The target is a class I SAM-dependent methyltransferase from Aeromonas, or possibly one domain of it.

Target sequence: MLEPWLEVAPRRLLDVGAGSGRDAAFLAGLNSGNNVVAVEPCHALSALGQHHTRTLAVTWVNDSMPALSHVIGPFDLILLSAVWMHLSLADRPLALARLGELLSPQGYLVLSLRFSVSEQV

Starting minibinder sequence: MTYEEILALLEALKKRLKDDDNVIIAINIGDYKIMFMPDGKKAVYKSKGRELSKEEAKEILERELKKL

A model of the two together, with the target as the first chain:
């Protein structure tokens, strides 16, 4: 179902909460002209992601929402992969304002939400 | 989070972004992937690849969220 926006050839993409790089690698692989900026505040995950994406056009930045102060826009697509639900209610408006600044005209903001049963006792 | 809260999030995101920006919410829940697209169209992609109506997507989300 992502095909309609894939027909646009996005050139600069942002993956917020990139973790071990799975989504960043997917985005970089969609089009040889794509350049992905992967944001991950956890150094251990970022190190795994840098290794995973070492042959791809992915640049890793140690940063986090809401400020994203070290990220330089604009981006044709911004992916929030399972990170929105972790923002406090107070931080969400701040994050949106920053994401709006980073999004190029007619750009795509994609929020990926994941819901699963938790069995922690 | 309820279905109504998901719709409110979509509207809040659209309201806070520029008019020509596009917002997609991709929801992974149970065996379903449901997408809220910029043209208002929603789809569920599973092993069978069937697209769902808005009413079907609402029913699935409400049912699956109650399991959480």

Every structure and outcome here is computed, and no affinity has been measured.

## Design 1: positions 12 and 21

The binder changes A to E at position 12, a helix site without lasting target contact, and D to Q at position 21, in a loop resting against the target's L103. The predicted effect is positive, and this design becomes the template for further changes.

Q21 adds hydrogen bonds to the backbone of target G100 and L103, while E12 makes no contact. Glutamine's longer reach and ability to donate hydrogen bonds offer a likely explanation, though neither change is tested alone.

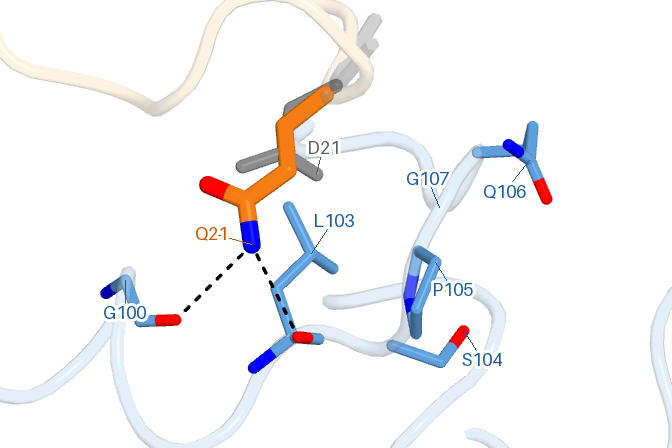
D to Q at binder position 21 near target G100 and L103, with the old side chain gray, the new one orange and target residues blue. In every panel, a dashed line is a polar contact in that particular model; only those that persist from model to model count as bonds in the text.

## Design 2: positions 22, 25 and 27

The binder's first strand takes N to K at position 22 and I to T at positions 25 and 27. N22 hydrogen-bonds to the backbone of target Q106 and G107 and lies against Y108. I25 meets target L113, and I27 meets L113 and F115.

The calculation strongly disfavors this design and cannot place the binder reliably. With no contacts to read, one can only infer that losing the asparagine's bonds, making hydrophobic sites polar, or both, undermines the strand.

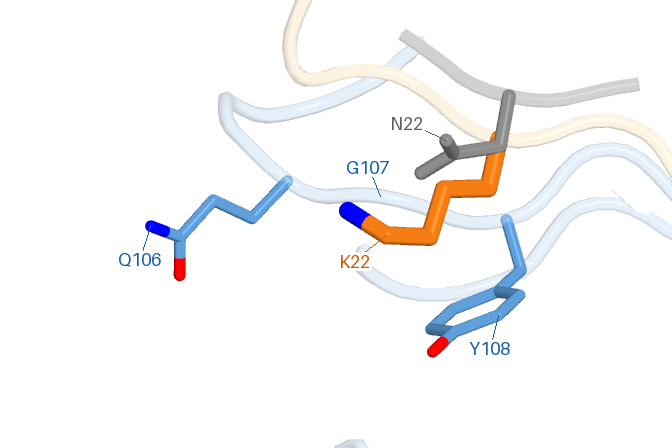
N to K at binder position 22, with target Q106, G107 and Y108.

## Design 3: position 13

The change is L to K at binder position 13, where leucine sits among target W84, L96 and L111. The design ranks worse.

K13 only grazes L96, and binder L17 and I24 lose contact with target L109 and V110, respectively. A charge is probably unwelcome in this hydrophobic patch.

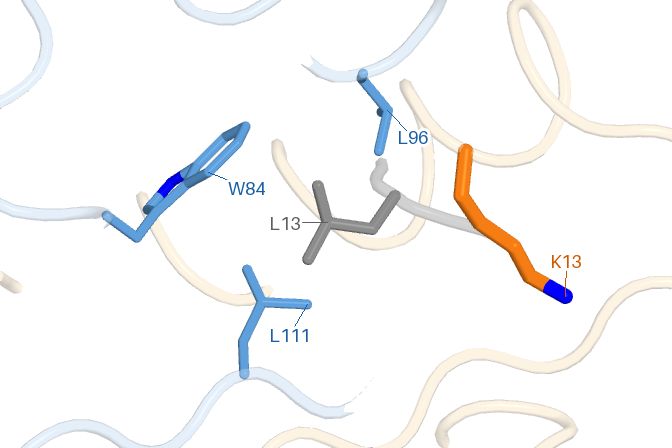
L to K at binder position 13, with target W84, L96 and L111.

## Design 4: positions 23 and 24

The binder changes V to M at position 23, which brushes target L109, and I to F at position 24. I24 nestles against target W5, Y108 and V110, and its backbone pairs with L109 and L111. The predicted effect is negative.

Both new residues keep the same partners, although binder P38 leaves target Y108. The contacts explain little, but the larger side chains may fit less well.

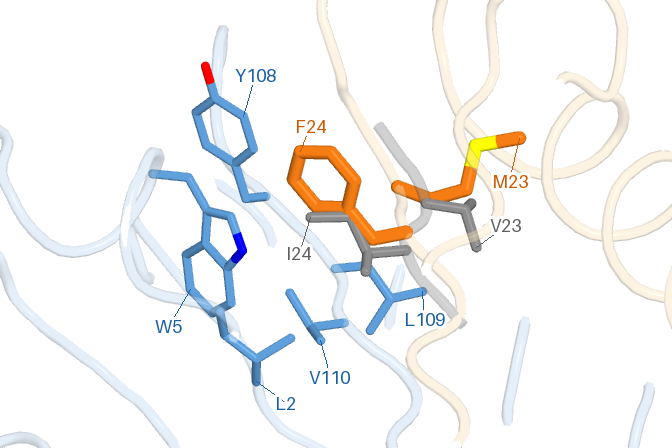
V to M at binder position 23 and I to F at 24, with target W5 and Y108 to V110.

## Design 5: positions 16, 26 and 65

The changes are R to K at position 16, A to I at position 26 and L to M at position 65. Binder R16 leans on target L96, A26 pairs with L111 and L113 through backbone alone, and L65 has no consistent partner. This combination is favored by the calculation and becomes the template.

K16 stays on L96. I26 keeps the pairing and adds side-chain contact with target V110 and S112, while M65 reaches F115. Either addition could help by covering more surface, and branched isoleucine also suits a strand.

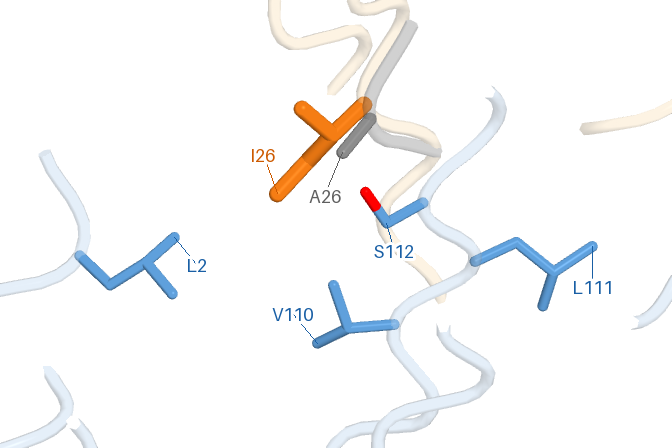
A to I at binder position 26, with target V110, L111 and S112.

## Design 6: positions 17, 20 and 65

This design has L to M at position 17, D to N at position 20 and M to R at position 65. Binder L17 touches target L103 and L109, D20 rests on P105 and pairs with Q106's backbone, and M65 touches F115. It ranks worse than the template.

M17 loses L103, N20 loses P105 and R65 loses F115. Binder N22's side chain also gives up its bonds to target Q106 and G107. Any of these losses could contribute.

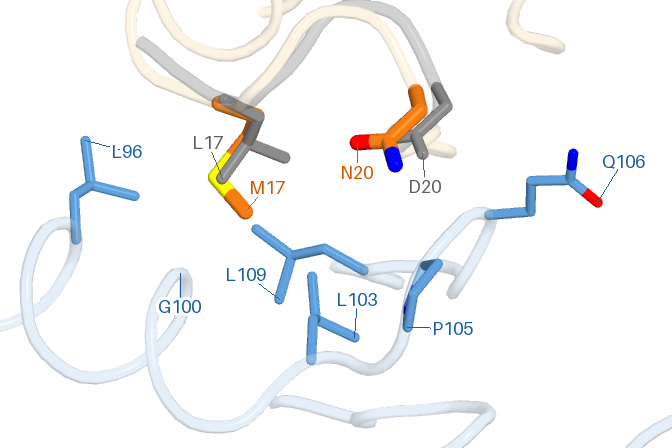
L to M at binder position 17 and D to N at 20, with target L103, P105, Q106 and L109.

## Design 7: positions 20 and 29

The binder changes D to W at position 20, beside target P105 and Q106, and I to P at position 29, against target F115. The predicted effect is strongly negative.

The binder shifts. W20 now meets target L96, L99, G100 and L109, while P29 is off F115 and binder L13 leaves W84 and L111. Tryptophan may pull the loop out of place, and proline, lacking a backbone NH, may distort the strand.

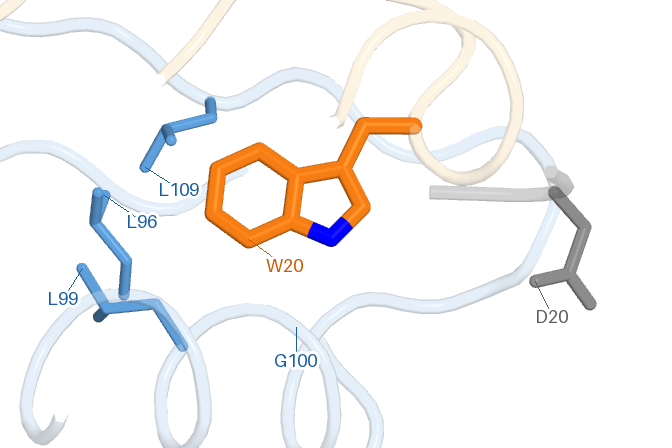
D to W at binder position 20 with target L96, L99, G100 and L109, the old binder overlaid on the new pose.

## Design 8: positions 20, 21, 25 and 68

The changes are D to N at position 20, Q to R at position 21, I to F at position 25 and L to Y at position 68. Binder D20 and Q21 hold the target's G100 to Q106 stretch, I25 skims L111 and L113, and L68 touches F115, S116 and Q120. The design ranks far worse.

F25 meets L111 and Y68 keeps leucine's partners, but N20 makes only glancing contact and R21 none that lasts. The loosened loop is a plausible cause, though no single change can be blamed.

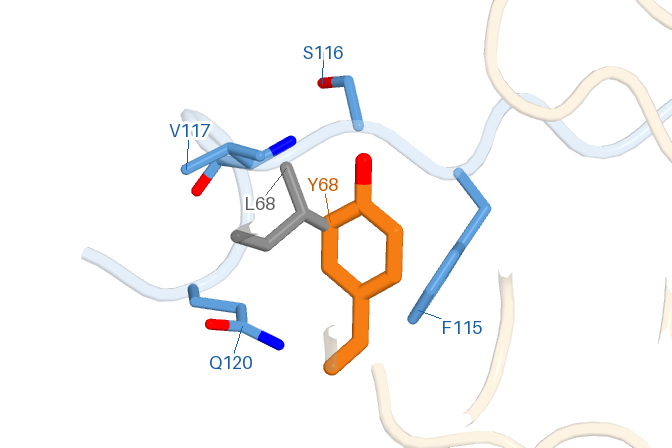
L to Y at binder position 68 with target F115, S116 and Q120, the old binder overlaid on the new pose.

## Design 9: position 61

In the binder's second helix, L to F at position 61 replaces a residue without a regular target partner. The calculation favors it, making this the template.

F61 reaches target F115, and binder M1 and I25 pick up target M85 and L113, respectively. The larger ring probably completes a hydrophobic cluster around F115.

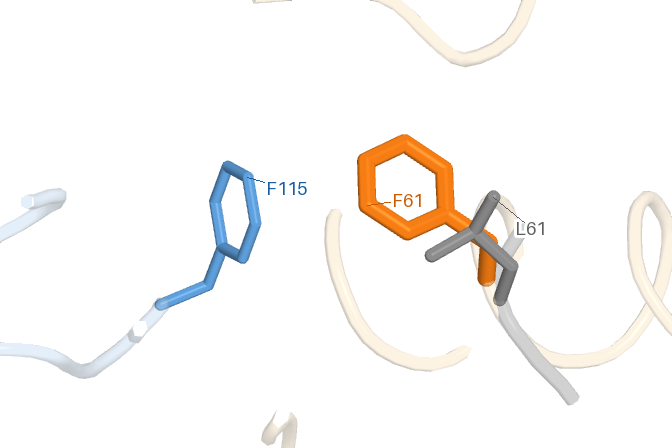
L to F at binder position 61, with target F115.

## Design 10: positions 24, 27, 33 and 61

The binder takes I to F at position 24, I to L at position 27, K to E at position 33 and F to Y at position 61. I24 sits against target W5, Y108 and V110, I27 and F61 touch F115, and K33 grazes E3. The result is strongly disfavored by the calculation.

F24 and L27 keep their partners and E33 meets target M1, but Y61 almost loses F115. Tyrosine's hydroxyl may suit that cluster poorly, and E33 may repel target E3. Their effects cannot be separated from the other changes.

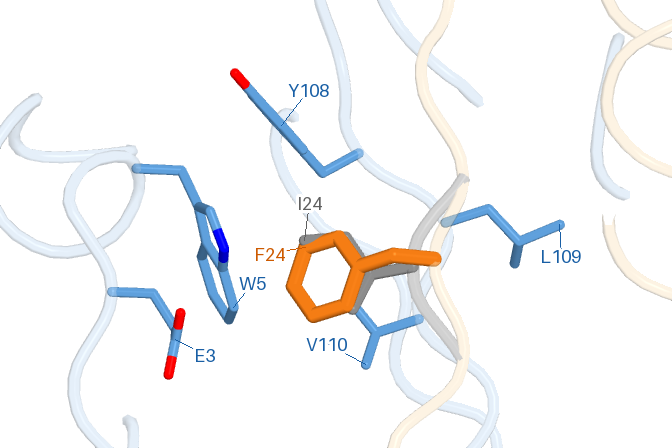
I to F at binder position 24, with target W5, Y108 and V110.

## Design 11: positions 17, 23, 24 and 68

The changes are L to I at position 17, V to F at position 23, I to F at position 24 and L to Y at position 68. Binder L17 touches target L109, which V23 only brushes. I24 contacts W5, Y108 and V110, and L68 contacts F115 to V117. The predicted effect is large and negative.

I17 and F23 both meet L109, but F24 trades W5 and V110 for target P4, and Y68 loses F115. Binder L13 also leaves target W84 and L111. Adjacent rings may crowd the paired strands.

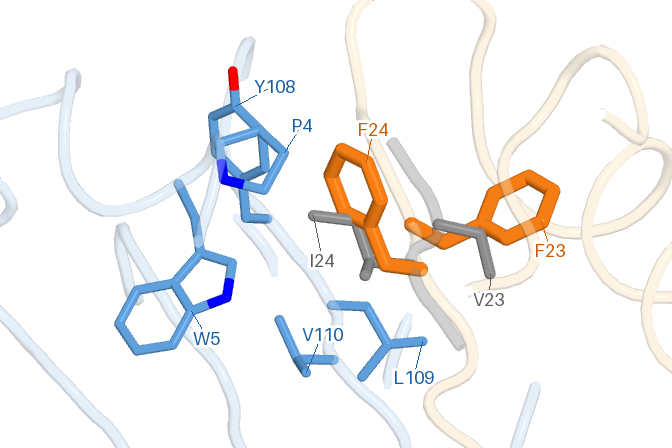
V to F at binder position 23 and I to F at 24, with target P4, W5 and Y108 to V110.

## Design 12: positions 9, 24, 26 and 33

Here the binder has L to R at position 9, I to V at position 24, I to N at position 26 and K to Y at position 33. L9 touches target W84, I24 touches W5, Y108 and V110, I26 touches V110 and S112, and K33 skims E3. This ranks worse.

N26 and Y33 gain hydrogen bonds to target S112 and E3, respectively. However, R9 leaves W84, and both V24 and N26 lose V110. The polar gains apparently fail to repay the lost hydrophobic contact.

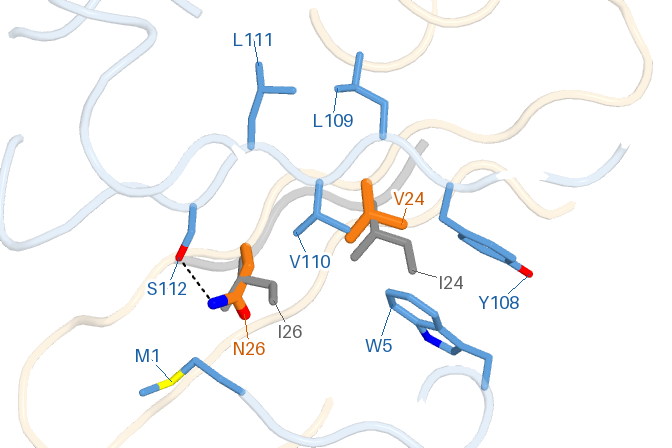
I to V at binder position 24 and I to N at 26, with target W5, Y108, V110 and S112.

## Design 13: position 20

The only change is D to S at binder position 20, which rests on target P105 and shares a backbone bond with Q106. The calculation disfavors it.

S20 loses both contacts, and binder Q21 lets go of target G100 and L103. Aspartate may hold the loop in a shape that serves its neighbor, consistent with the loop disturbances in designs carrying N20 or W20.

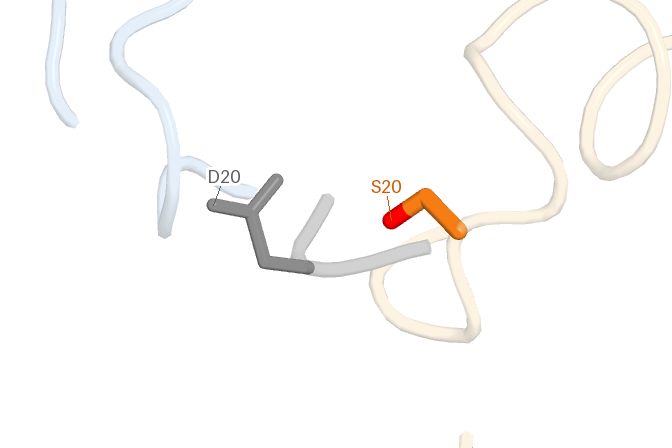
D to S at binder position 20, with the old binder overlaid on the new pose and no target residue near enough to draw.

## Design 14: positions 13, 45, 47 and 48

The changes are L to A at position 13, Y to L at position 45, S to D at position 47 and K to N at position 48. Of the old residues, only L13 has persistent target partners: W84, L96 and L111. The design ranks better and is the new template.

A13 just brushes L96, and the other new residues stay clear of the target. Binder L9 and I25 now reach target L111, and binder K46 meets target E3. Neighbors may compensate for the smaller side chain, though no change earns individual credit. This suggests that lysine's problem in design 3 is its charge or length more than the missing leucine.

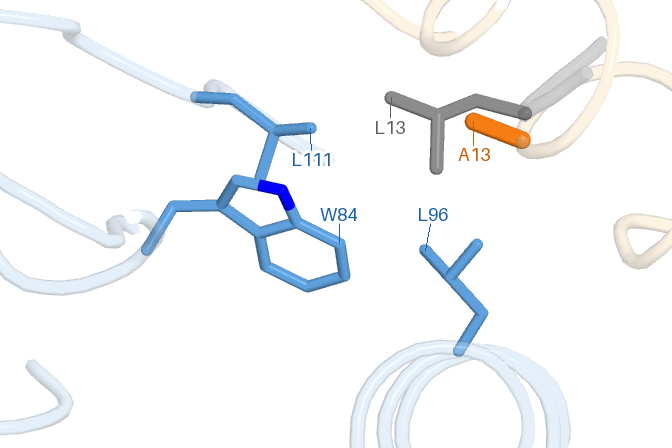
L to A at binder position 13, with target W84, L96 and L111.

## Design 15: positions 16, 32, 44 and 65

The binder changes K to R at position 16, Y to E at position 32, V to D at position 44 and M to L at position 65. K16 touches target L96 and M65 touches F115, while Y32 and V44 lack stable partners. The predicted effect is about neutral, so the template stays.

R16 adds target P93, L65 only grazes F115, and binder K46 loses its salt bridge to target E3. E32 and D44 make no contact. Gains and losses may cancel, or each may matter little.

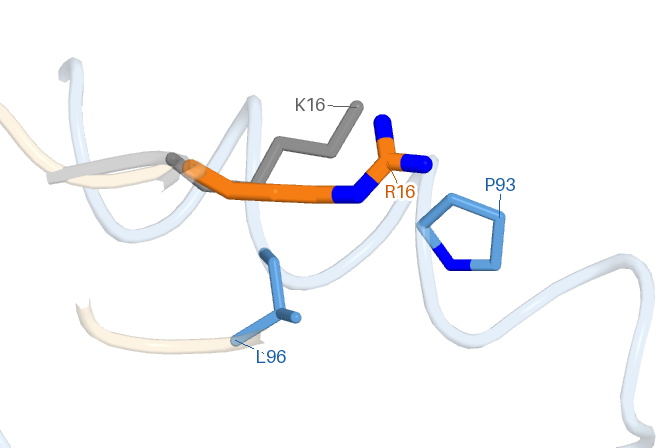
K to R at binder position 16, with target P93 and L96.

## Design 16: position 29

I to V at binder position 29 shortens a side chain lying against target F115. The design ranks about level with the template and is not carried forward.

V29 still reaches F115, so isoleucine's extra carbon seems dispensable.

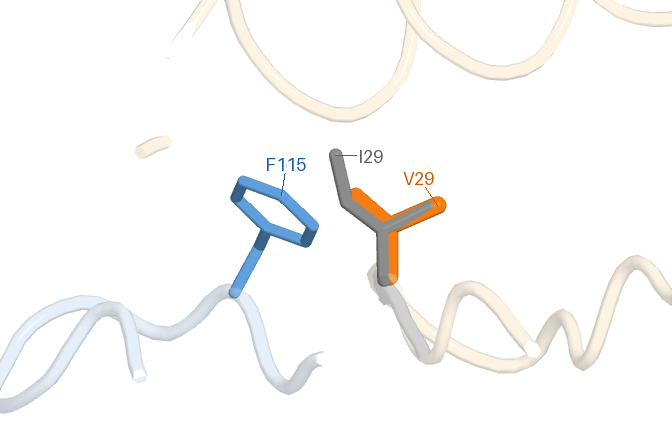
I to V at binder position 29, with target F115.

## Design 17: positions 29 and 62

I to V at position 29, beside target F115, is now paired with E to D at position 62, a binder helix site without lasting target contact. The calculation is essentially indifferent, and the template stands.

V29 again holds F115, and D62 keeps the charge without engaging the target, which probably explains the tie.

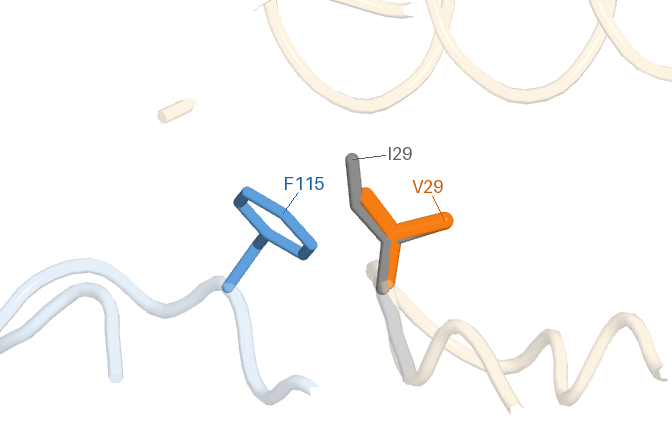
I to V at binder position 29, shown with target F115.

## Design 18: position 21

The change is Q to R at binder position 21, which hydrogen-bonds to the backbone of target G100 and L103. The ranking hardly moves, and glutamine stays.

R21 bonds to the backbone of L103 and S104 and lies along P105, which binder D20 no longer touches. Either long hydrogen-bond donor seems adequate, so R21 alone is unlikely to explain design 8.

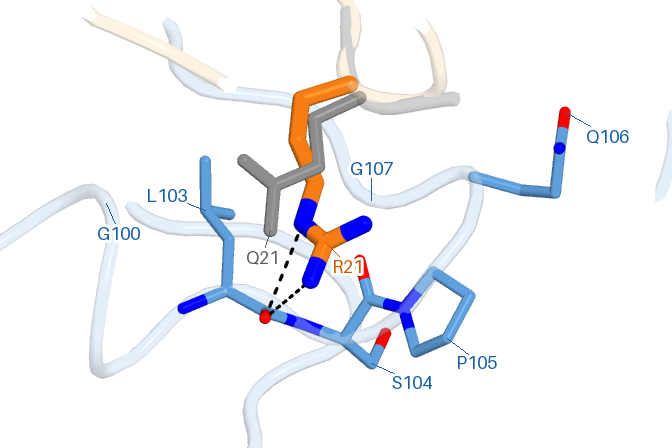
Q to R at binder position 21, with target G100 and L103 to G107.

## Design 19: position 52

L to I at position 52 alters a binder loop residue with no regular target contact. The predicted effect is negligible, and the change is not kept.

I52 also stays off the target. Binder K46 loses its close contact with target E3, apparently at little cost.

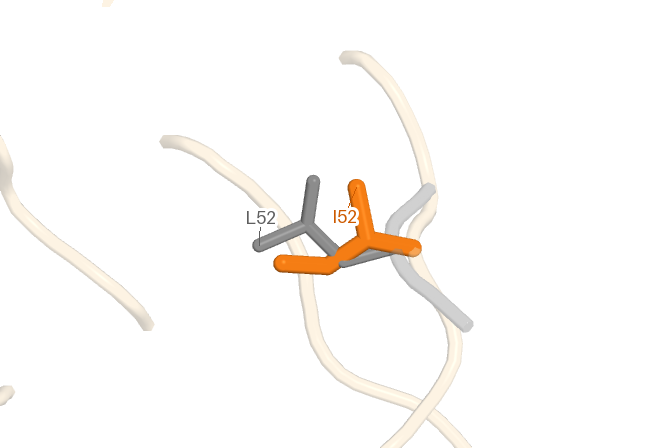
L to I at binder position 52, with no target residue near enough to draw.

## The best design and what the predictions favor

Design 14 is the best overall, ranking far better than the start with a confidently predicted interface. It accumulates the changes of designs 1, 5, 9 and 14.

Final sequence: MTYEEILALLEEAKKKLKDDQNVIIIINIGDYKIMFMPDGKKAVLKDNGRELSKEEAKEIFEREMKKL

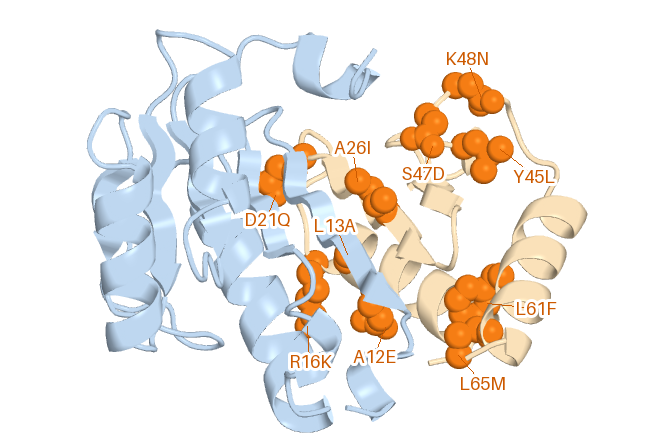
The final complex, with the target pale blue, the binder pale orange and side chains that differ from the start as orange spheres.

The predictions favor a binder strand, positions 22 to 28, that pairs with the target backbone from G107 to F115. N22 and N28 add side-chain hydrogen bonds at its ends, and isoleucines at 24 to 27 cover the largely hydrophobic surface between. Every design replacing I24 ranks worse, although each carries other changes too.

Target F115 calls for a hydrophobic cluster, supplied by binder M1, I6, I27, I29, F61, M65 and L68. Phenylalanine at 61 is the one gain shown in isolation, and valine serves as well as isoleucine at 29. In the binder's first helix, L9 covers target W84 and L111, and position 13 can be small and nonpolar. In the following loop, the predictions favor L17 against target L103 and L109, aspartate at 20, and glutamine or arginine at 21 to bond with the target backbone.

The clearest things to avoid are lysine at binder position 13 and serine at 20. Combined changes also argue for caution with charges at 9 or 65, tyrosine at 61 or 68, and added rings, proline or polar replacements along the pairing strand.